# Reading a nanobody interface, one step at a time

The target is a galectin-5-like protein, isoform X1, from the clam *Mercenaria mercenaria*.

Target sequence: MAHDEVFSTKSPPVPFVYNFGQLTTGKLVKIDGVSHANPSRFTIYIQQGGDREPHEIGMCFDARFKFNADKHVIVRNHKQGGWGTEERDIPFFPFHEGKPFSITILFQQNCFKVTVNNTDFLEFSHRFRPMEYQNTVRIDGDVQLSQVVILQRISYGQQETSTVYGECV

Starting nanobody, numbered sequentially from its first residue: QVQLQESGGGLVQAGGSLRLSCAASGNTFGISAMGWYRQAPGKEREFVAGIFRGEPHYADSVKGRFTISRDNAKNTVYLQMNSLKPEDTAVYYCAAYIRRRSSNYWGQGTQVTVSS

Predicted starting complex, target first:
């Protein structure tokens, strides 16, 4: 798959905030990190601007090891005039205390497609449009970051590559 | 719509074993994981074990005692439960995860009761 690299950094501090510009189809955020030894949660936001309380969040991916009553859940939501309805279903909790992980978030026409440890894991359907102003990734919580990479996939001749069962495009 | 049918629940003494089965039928297209959750009275449904892309995953409370396996040809998942404890008493629900919808589909549940 052809890409342009937009940004790359190694061992950045947490909280990490980076404005990658316009959120365009094929934008991919790759996050390599290590959960703390005794973590509560870490969160990834694709949001409008760099504030801690942004007006809009296109996607919040909140991995909760133990937070209030939640144990080993991943909460996904959006924010636009308030928080929407949480999505919580996962096949299993893929993060482990003190262990490394890799997450990718790919912005597609109808959803964010998320992989964990190089395996397709979940999809979050877009809750509002347009998404182009969701121009910033913020990563916060009980995680150390090894690397953050932002790529832009380049489409040429591969416009109709869907699976048999109609994955998010 | 996917349909899930559990079997194999029952009453067993502490230290005993049970084997649960769950067969998926109907529209099984897009199932990316199958597994088991359980719910004891007054508690939230909790993950027990699952198979995702051929790899088993277990809750800490059952590791070493429970073994999950899947027969892909039959779209059936099995949970071998050994060294059962009273704390394992719950309704066990089969789950099929559809990644496209990021949602679990549930069976009706099967009661497992472990007596001291």
């Amino acid at each position: 798959m052809a890409h342009d690299e937009v940004f790359s950094t190694k061992s950045p501090p947490v909280p990490f905030v980076y404005n990658f510009g316009q959120l365009t189809t094929g934008k991919l955020v790759k996050i390599d990190g290590v959960s703390h030894a005794n973590p509560s949660r870490f969160t990834i936001y694709i949001q409008q601007g760099g504030d801690r309380e942004p007006h809009e969040i296109g996607m919040c991916f909140d991995a909760r090891f133990k937070f209030n009553a939640d144990k080993h859940v991943i909460v996904r939501n959006h924010k636009q005039g308030g928080w929407g309805t949480e999505e919580r279903d996962i096949p299993f909790f893929p993060f482990h205390e003190g262990k490394p992980f890799s997450i990718t978030i790919l912005f597609q026409q109808n959803c964010f497609k998320v992989t964990v440890n190089n395996t397709d894991f979940l999809e979050f359907s877009h809750r509002f449009r347009p998404m182009e102003y969701q121009n910033t990734v913020r990563i916060d919580g009980d995680v150390q970051l090894s690397q953050v990479v932002i790529l832009q996939r380049i489409s040429y001749g591969q416009q109709e590559t869907s699976t048999v069962y109609g994955e998010c495009v | 719509q996917v349909q899930l049918q559990e079997s194999g629940g029952g009453l067993v003494q502490a230290g005993g074993s049970l084997r649960l089965s769950c067969a998926a039928s109907g529209n099984t297209f897009g199932i990316s994981a199958m597994g088991w959750y359980r719910q004891a009275p007054g508690k939230e449904r909790e993950f027990v074990a699952g198979i995702f892309r051929g790899e088993p995953h277990y809750a800490d409370s059952v590791k070493g005692r429970f073994t999950i396996s899947r027969d892909n040809a039959k779209n059936t998942v099995y949970l071998q439960m050994n060294s059962l404890k009273p704390e394992d008493t719950a309704v066990y629900y089969c789950a099929a995860y559809i990644r496209r919808r990021s949602s679990n589909y549930w069976g009706q549940g099967t009661q497992v009761t472990v007596s001291s």

The structures and outcomes described here are all computed by a structure prediction model, not measured, and real binding may differ.

## Step 1: Arg53, Tyr97 and Arg99

What happens when the starting design takes three edits at once: arginine 53 to tyrosine in CDR2, and tyrosine 97 to tryptophan with arginine 99 to leucine in CDR3?

Result: the trio ranks better than the start and becomes the template. Tyr97 rested on the target's Ile90 and Pro91, and its side chain hydrogen-bonded to the backbone of target Phe121. Trp97 keeps all of that and also reaches target Asp89 and Leu122. Leu99 gives up Arg99's salt bridge with target Glu123, but still lies against Asp120, Phe121 and Glu123, and adds Leu122. Tyr53 touches target Thr119, just as Arg53 did. The larger aromatic surface of tryptophan probably helps, though the three edits were not tested apart.

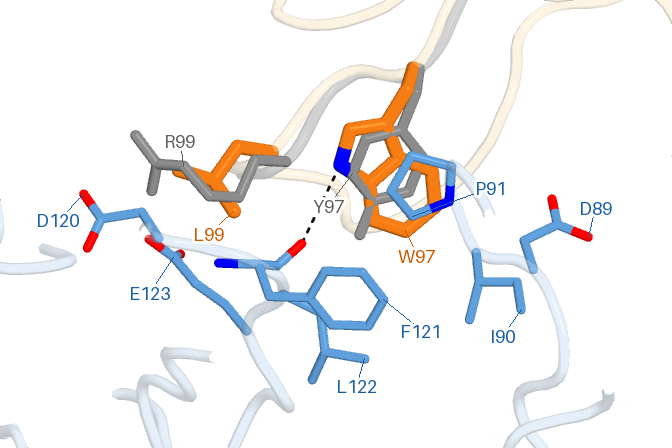
Tyrosine 97 to tryptophan and arginine 99 to leucine, with old side chains gray, new ones orange, and target residues including Ile90, Pro91, Phe121 and Glu123 blue. Each close-up shows one of several predicted models, with close polar atoms joined by dashes; only those that persist from model to model count as bonds in the text.

## Step 2: Trp97, Leu99 and Ser103

Can CDR3 of the new template take tryptophan 97 to leucine, leucine 99 to arginine and serine 103 to asparagine?

Result: predicted affinity falls sharply, and the template stays. Trp97 had covered target Asp89, Ile90, Pro91 and Leu122 while hydrogen-bonding to the backbone of Phe121. Leu99 had lain along Asp120 to Glu123, and Ser103 only grazed Asp89. With the edits in place, the model cannot settle on how the binder sits, so no new contacts can be read. Leucine is smaller than tryptophan and has no polar group to replace its hydrogen bond, which may contribute to the loss.

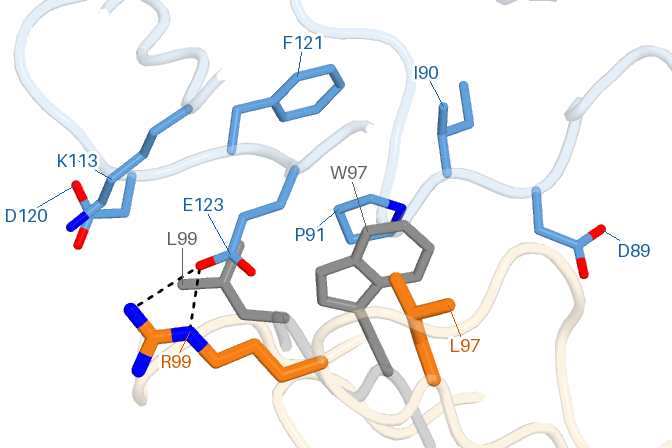
Leucine 99 to arginine and tryptophan 97 to leucine, near target Ile90, Pro91, Lys113, Asp120 and Glu123.

## Step 3: Tyr53, Leu99 and Asn104

How does the template respond to tyrosine 53 to phenylalanine in CDR2, together with leucine 99 to proline and asparagine 104 to glutamate in CDR3?

Result: the modelled interface deteriorates badly, and the template is kept. Before the edits, Tyr53 met target Thr119, Leu99 covered Asp120 through Glu123, and the backbone of Asn104 hydrogen-bonded to Asp89. Afterwards the predicted placement is too uncertain to say what replaces them. One plausible problem is charge: glutamate 104 would put a negative side chain close to the target's negative Asp89. The other two edits may matter as much.

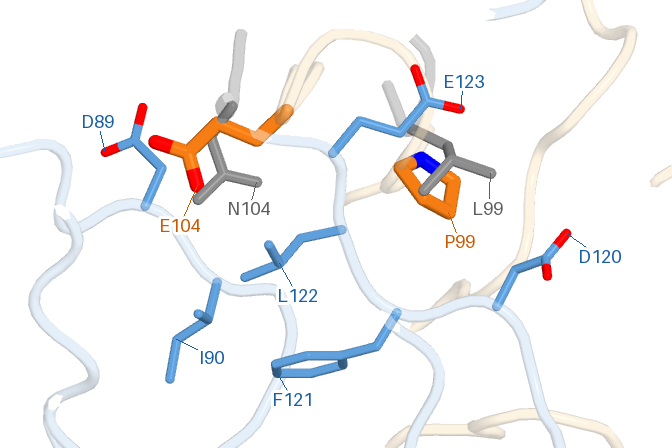
Leucine 99 to proline and asparagine 104 to glutamate, near target Asp89, Ile90, Phe121 and Glu123.

## Step 4: Phe52, Tyr53 and Ser102

Could more polar CDR2 side chains work, with phenylalanine 52 to histidine and tyrosine 53 to arginine, alongside serine 102 to leucine in CDR3?

Result: a large predicted loss, so the template does not change. Phe52 had been lodged among target Pro91, Phe92, Thr119 and Phe121, with Tyr53 beside it on Thr119. Ser102 had hydrogen-bonded through its side chain to the backbone of Glu123. None of these contacts can be traced reliably in the edited design. Histidine is more polar than phenylalanine, which probably suits the greasy surface of Pro91 and Phe92 less well, but the three edits cannot be separated.

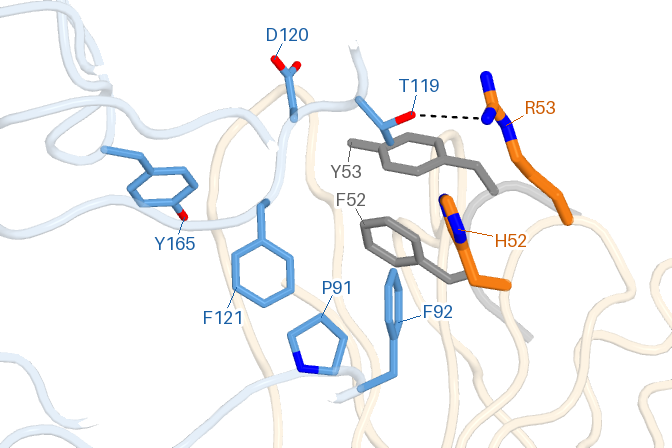
Phenylalanine 52 to histidine and tyrosine 53 to arginine, near target Pro91, Phe92, Thr119 and Phe121.

## Step 5: Leu99 and Ser103

What do leucine 99 to proline and serine 103 to valine, both in CDR3, do to the template?

Result: the pair ranks worse, though not drastically, and is not carried forward. This time the model still shows the edited contacts. Leu99 had lain snugly over target Asp120, Phe121, Leu122 and Glu123, whereas Pro99 merely brushes the last three. Residue 103 skims Asp89 both before and after. The visible change is therefore at position 99, where proline's smaller side chain likely fills less space than leucine's. That points to proline without proving it, since valine came along too.

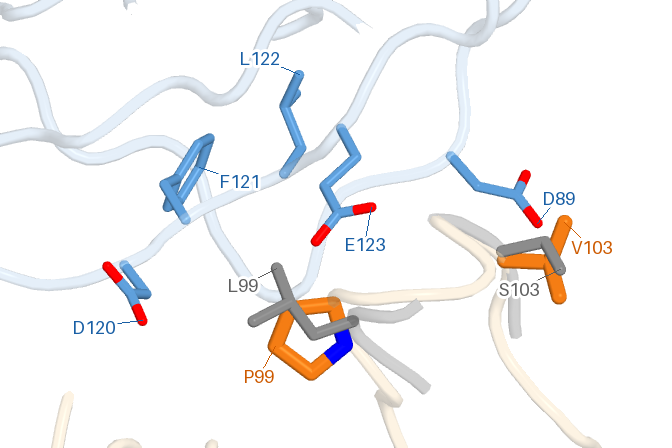
Leucine 99 to proline and serine 103 to valine, near target Asp89, Phe121, Leu122 and Glu123.

## Step 6: Tyr53, Ser102 and Ser103

Does the template accept tyrosine 53 to asparagine in CDR2, with serine 102 to aspartate and serine 103 to tyrosine in CDR3?

Result: predicted affinity drops heavily, and the template remains in place. Tyr53 had covered target Thr119, Ser102 had both touched Glu123 and hydrogen-bonded to its backbone, and Ser103 had little contact beyond the edge of Asp89. The new side chains have no dependable positions in the model. Aspartate 102 would bring a negative charge towards target Glu123, also negative, so repulsion is a reasonable suspect, but only one among three edits.

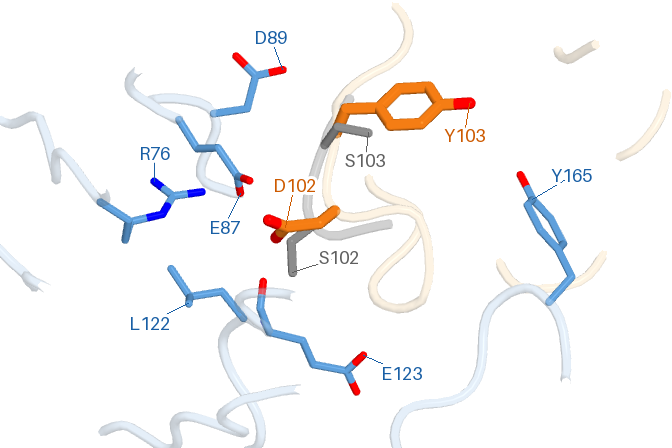
Serine 102 to aspartate and serine 103 to tyrosine, near target Arg76, Glu87, Asp89 and Glu123.

## Step 7: Trp97, Leu99 and Arg100

What if three neighbouring parts of CDR3 change together: tryptophan 97 to arginine, leucine 99 to alanine and arginine 100 to glycine?

Result: the edited design ranks far worse, leaving the template as it was. The two main contributors here were Trp97, spread over target Asp89, Ile90, Pro91 and Leu122, and Leu99, lying along Asp120 to Glu123. Arg100 came only marginally near Glu123. After the edits, the model offers no trustworthy arrangement. Arginine lacks the aromatic surface that tryptophan offers to Ile90 and Pro91, which may explain part of the loss.

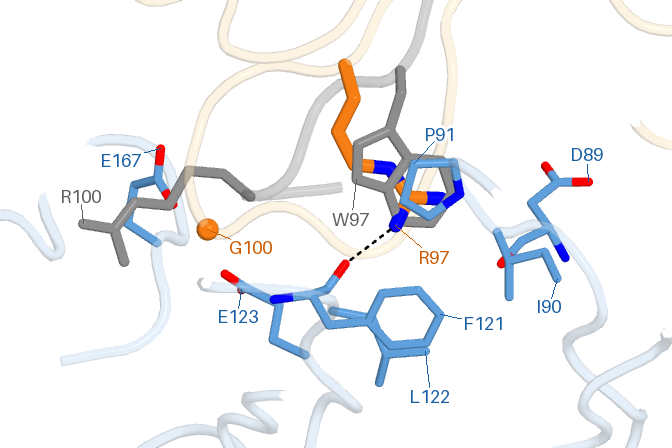
Tryptophan 97 to arginine and arginine 100 to glycine, near target Ile90, Pro91, Phe121, Glu123 and Glu167.

## Step 8: Leu99 and Ser102

How does the template fare with leucine 99 to arginine and serine 102 to tyrosine, both in CDR3?

Result: a steep predicted loss, and neither edit is kept. Leu99 had lain on target Asp120, Phe121, Leu122 and Glu123, while Ser102 sat against Glu123 and hydrogen-bonded to its backbone. The replacement contacts cannot be resolved with any assurance. Arginine 99 is the residue the starting design carried, and it had a salt bridge with Glu123 there. Tyrosine is much bulkier than serine, so crowding at 102 is a possible cause, though the pair was tested only together.

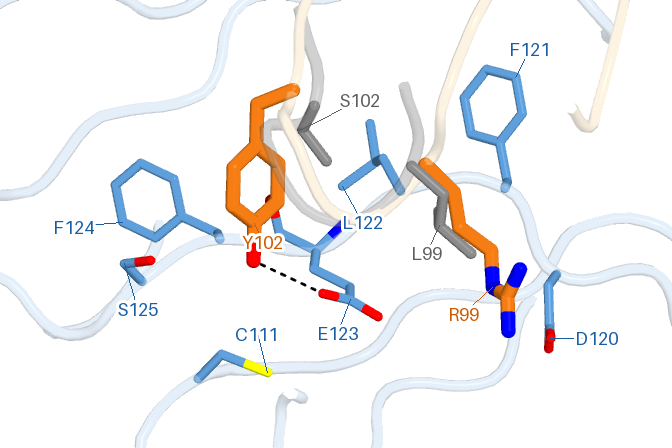
Serine 102 to tyrosine and leucine 99 to arginine, near target Asp120, Phe121, Leu122 and Glu123.

## Step 9: His57, Leu99 and Arg100

Can the template absorb histidine 57 to tyrosine in CDR2, plus leucine 99 to proline and arginine 100 to glycine in CDR3?

Result: the modelled interface deteriorates greatly, and the template stands. His57 had rested on target Phe92, Leu99 had covered Asp120 through Glu123, and Arg100 had only a fringe contact with Glu123. The model gives no reliable picture of what follows. Tyrosine is aromatic like histidine, so a missing ring at 57 does not account for the drop. Proline's smaller side chain at 99 may again be part of it, but the contacts do not settle the matter.

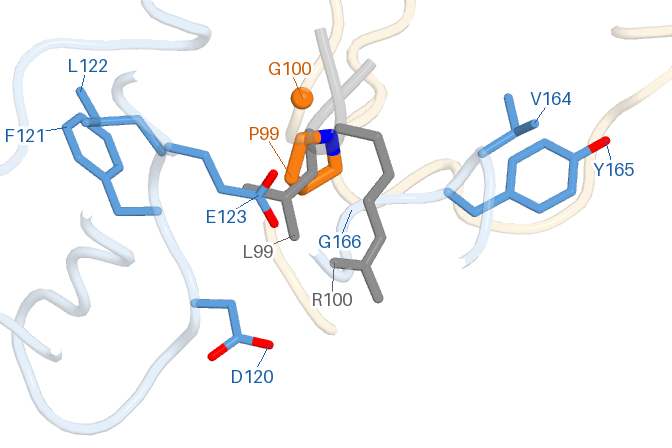
Leucine 99 to proline and arginine 100 to glycine, near target Phe121, Glu123, Tyr165 and Gly166.

## Step 10: Tyr53 and Trp97

Is a flexible, greasy side chain a fair stand-in for an aromatic one? Here tyrosine 53 in CDR2 and tryptophan 97 in CDR3 both change to methionine.

Result: predicted affinity falls by a wide margin, and the template is retained. Tyr53 had contacted target Thr119. Trp97 had covered Asp89, Ile90, Pro91 and Leu122 and hydrogen-bonded to the backbone of Phe121. With two methionines, the binder's position is left unclear. Methionine is hydrophobic but has no aromatic ring, so the likely inference is that greasiness alone is not enough, although the two positions are not separated.

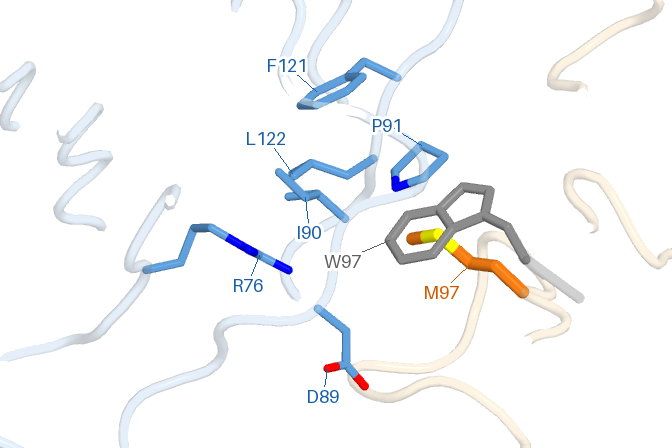
Tryptophan 97 to methionine, near target Asp89, Ile90, Pro91, Phe121 and Leu122.

## Step 11: Leu99 and Ser103

What does the template do with two positively charged residues in CDR3, from leucine 99 to arginine and serine 103 to lysine?

Result: the design ranks better, and both edits enter the template. Arg99 trades leucine's contacts with target Leu122 and Glu123 for a salt bridge with Glu123, and stays against Asp120 and Phe121. It does so despite the nearby positive charge of target Lys113. Lys103 has the same slight contact with Asp89 that Ser103 had. Elsewhere, binder Phe29 gains contact with target Tyr165, while Trp97 loses its hydrogen bond to Phe121. Opposite charges probably favor Arg99 beside Glu123, but lysine's share is unknown.

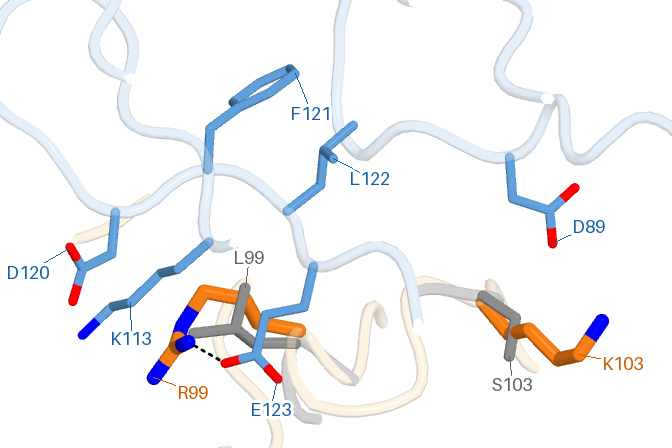
Leucine 99 to arginine and serine 103 to lysine, near target Asp89, Lys113, Asp120 and Glu123.

## Step 12: His57 and Ser102

Does the updated template, now with Arg99 and Lys103, tolerate histidine 57 to arginine in CDR2 and serine 102 to lysine in CDR3?

Result: a large predicted loss, and the template is unchanged. His57 had lain on target Phe92, and the side chain of Ser102 had hydrogen-bonded to the backbone of Glu123. Neither replacement can be placed with certainty. Lysine's charge is opposite to that of Glu123, so simple repulsion between those two is not the answer. Its greater size may be a difficulty where a small serine had been, but the contacts leave the cause open.

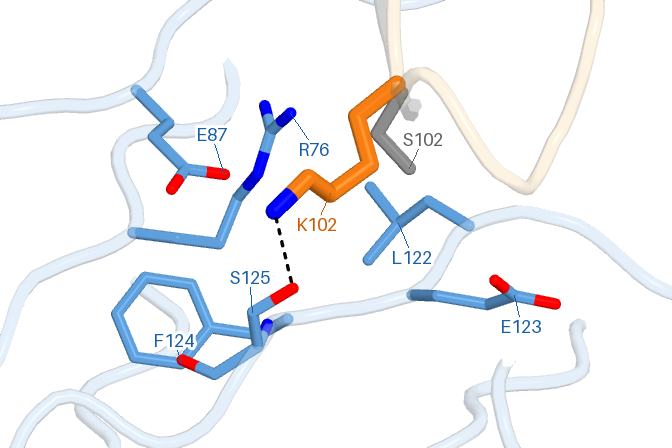
Serine 102 to lysine, near target Arg76, Glu87, Leu122 and Glu123.

## Step 13: Trp97 and Arg99

What becomes of the template's CDR3 with tryptophan 97 to arginine and arginine 99 to proline?

Result: the pair ranks far worse, and the template holds. Here the new contacts are visible. Arg97 still touches target Ile90 and Pro91 and hydrogen-bonds to the backbone of Asp89, but loses Leu122 and sits near Arg76, whose like charge is probably unfavorable. Pro99 keeps only a backbone-to-backbone hydrogen bond with Glu123, without Arg99's salt bridge. Nearby, Ser102 loses its hydrogen bond to Glu123 and shifts to Glu87, while Asn104 gains contact with Asp89 but loses its side-chain hydrogen bond to Ile90.

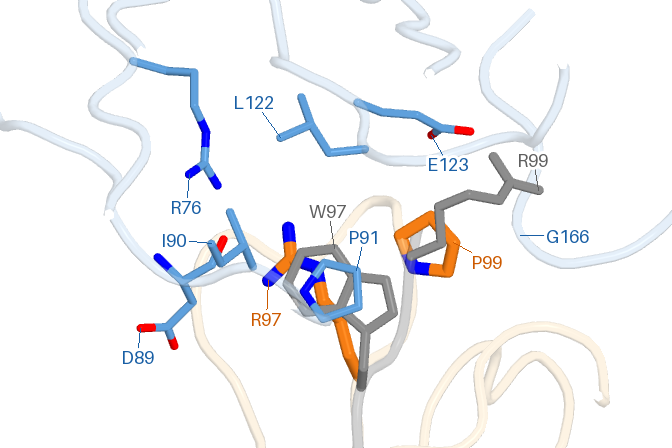
Tryptophan 97 to arginine and arginine 99 to proline, near target Arg76, Asp89, Pro91, Leu122 and Glu123.

## Step 14: Phe52, Tyr53 and Arg99

Do close relatives serve as well, with phenylalanine 52 to tyrosine and tyrosine 53 to glutamine in CDR2, and arginine 99 to lysine in CDR3?

Result: the modelled interface deteriorates, by a moderate amount, and the template stays. Tyr52 remains on target Pro91 and Phe92 and gains a hydrogen bond to the backbone of Asp120, but drops Thr119 and Phe121. Gln53 scarcely meets Thr119. Lys99 keeps its place on Asp120 and Phe121, with its salt bridge now to Asp120 instead of Glu123. Binder Phe29 also leaves Tyr165. The reduced hydrophobic contact around position 52 may outweigh the new hydrogen bond.

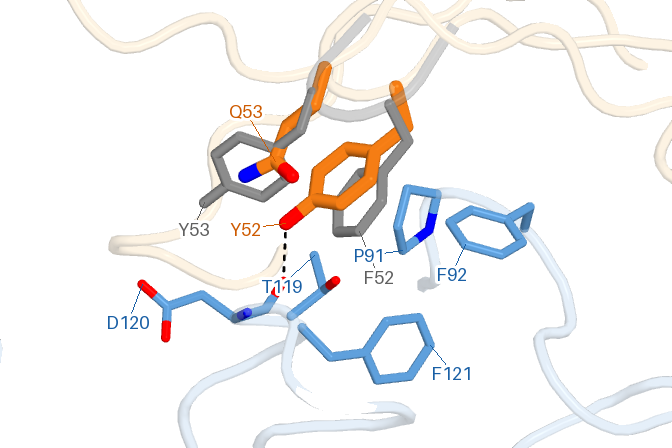
Phenylalanine 52 to tyrosine and tyrosine 53 to glutamine, near target Pro91, Phe92, Thr119 and Asp120.

## Step 15: Ala33 and Phe52

Can extra bulk in CDR1 make up for less in CDR2, using alanine 33 to valine with phenylalanine 52 to glycine?

Result: the design ranks worse, and the edits are dropped. Val33 does settle on target Pro91 and Phe92, where Ala33 had only skirted Pro91. Gly52, however, has no lasting contact in place of Phe52's four partners, Pro91, Phe92, Thr119 and Phe121, and Tyr53 comes away from Thr119. Trp97 regains its hydrogen bond to Phe121, Arg99 adds a salt bridge with Asp120, and Arg100 meets Gly166. These gains apparently do not repay the loss of a large aromatic side chain.

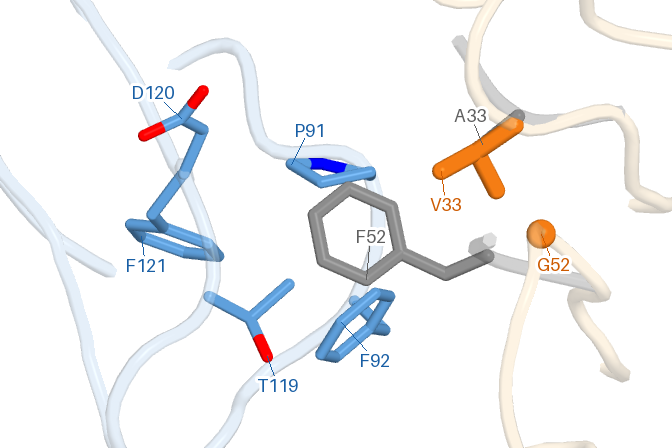
Phenylalanine 52 to glycine and alanine 33 to valine, near target Pro91, Phe92, Thr119 and Phe121.

## Step 16: Tyr53 and Lys103

How does the template handle two greasy replacements, tyrosine 53 to isoleucine in CDR2 and lysine 103 to leucine in CDR3?

Result: predicted affinity falls steeply, so the template is kept. Ile53 makes only faint contact with target Thr119 and Asp120, where Tyr53 had rested firmly on Thr119. Leu103 actually touches Asp89 more than Lys103 did. More contact is not necessarily better contact: an uncharged, greasy leucine is a poor match for a negative aspartate. That is a likely factor, but these modest changes do not fully explain so large a drop.

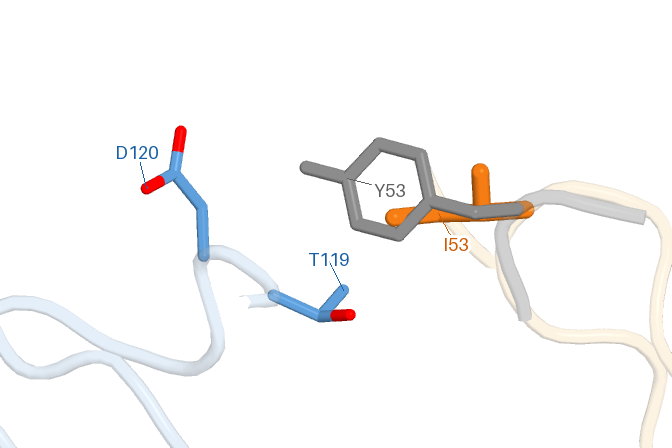
Tyrosine 53 to isoleucine, near target Thr119 and Asp120.

## Step 17: Ser102 and Asn104

Will the template take two small polar swaps in CDR3, serine 102 to aspartate and asparagine 104 to serine?

Result: the pair ranks far worse, and the template is not altered. Ser102 had used its side chain to hydrogen-bond to the backbone of target Glu123. Asn104 had gripped two places, with its backbone bonded to Asp89 and its side chain to the backbone of Ile90. The model shows no settled replacement for any of these. Aspartate 102 would again bring like charge near Glu123, a probable but unproven part of the loss.

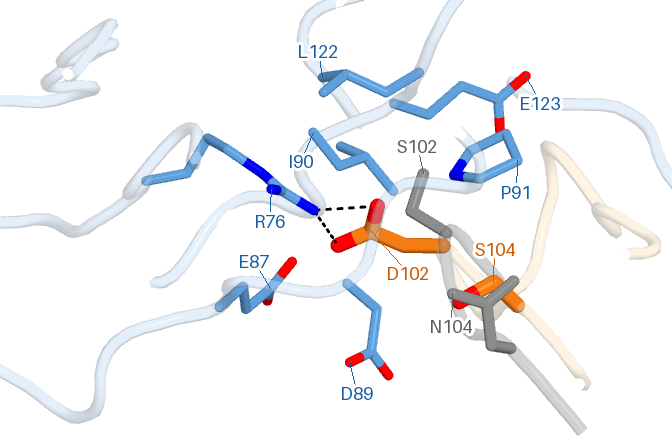
Serine 102 to aspartate and asparagine 104 to serine, near target Asp89, Ile90, Leu122 and Glu123.

## The best design

The best design overall is the template set in Step 11, and it ranks far better than the start. It differs at three positions: Tyr53, Trp97 and Lys103. Arg99 became leucine and then returned.

Best design sequence: QVQLQESGGGLVQAGGSLRLSCAASGNTFGISAMGWYRQAPGKEREFVAGIFYGEPHYADSVKGRFTISRDNAKNTVYLQMNSLKPEDTAVYYCAAWIRRRSKNYWGQGTQVTVSS

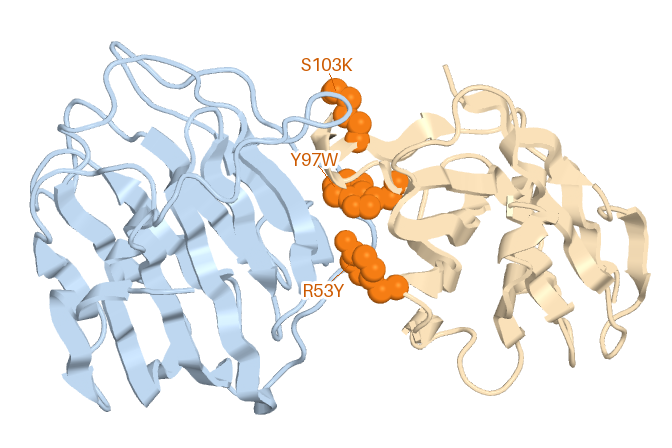
The whole complex, with the target pale blue, the binder pale orange and the side chains that differ from the start shown as orange spheres.

## What this target wants from a binder

The predictions favor a large aromatic residue at 97, where tryptophan covers target Asp89, Ile90, Pro91 and Leu122. Leucine, methionine and arginine there all came with large losses. Phenylalanine suits position 52, against Pro91, Phe92, Thr119 and Phe121; histidine, tyrosine and glycine all accompanied worse rankings. Tyrosine at 53 is the best supported partner for Thr119, since none of its six replacements was in a design that ranked better.

At 99, arginine can pair with Glu123, and leucine also worked in an earlier template. Proline is best avoided, having appeared only in losing combinations. Position 102 favors small, polar serine, while aspartate, lysine, leucine and tyrosine all coincided with large losses. Asparagine 104 is worth keeping for its bonds to Asp89 and Ile90, and histidine 57 for its contact with Phe92. Lysine at 103, near negative Asp89, is compatible with the best design, but its own benefit is unproven.

Phe29, Tyr37 and Phe47 also touch the target, on Tyr165, Ile90 and Phe92 respectively, but were never varied. Every step combined edits, so these are preferences to test one at a time, not settled rules. In short, the predictions favor aromatic bulk over the hydrophobic patch, a positive charge facing Glu123 and small polar groups that reach the target's backbone, and they warn against adding negative charge beside Asp89 or Glu123.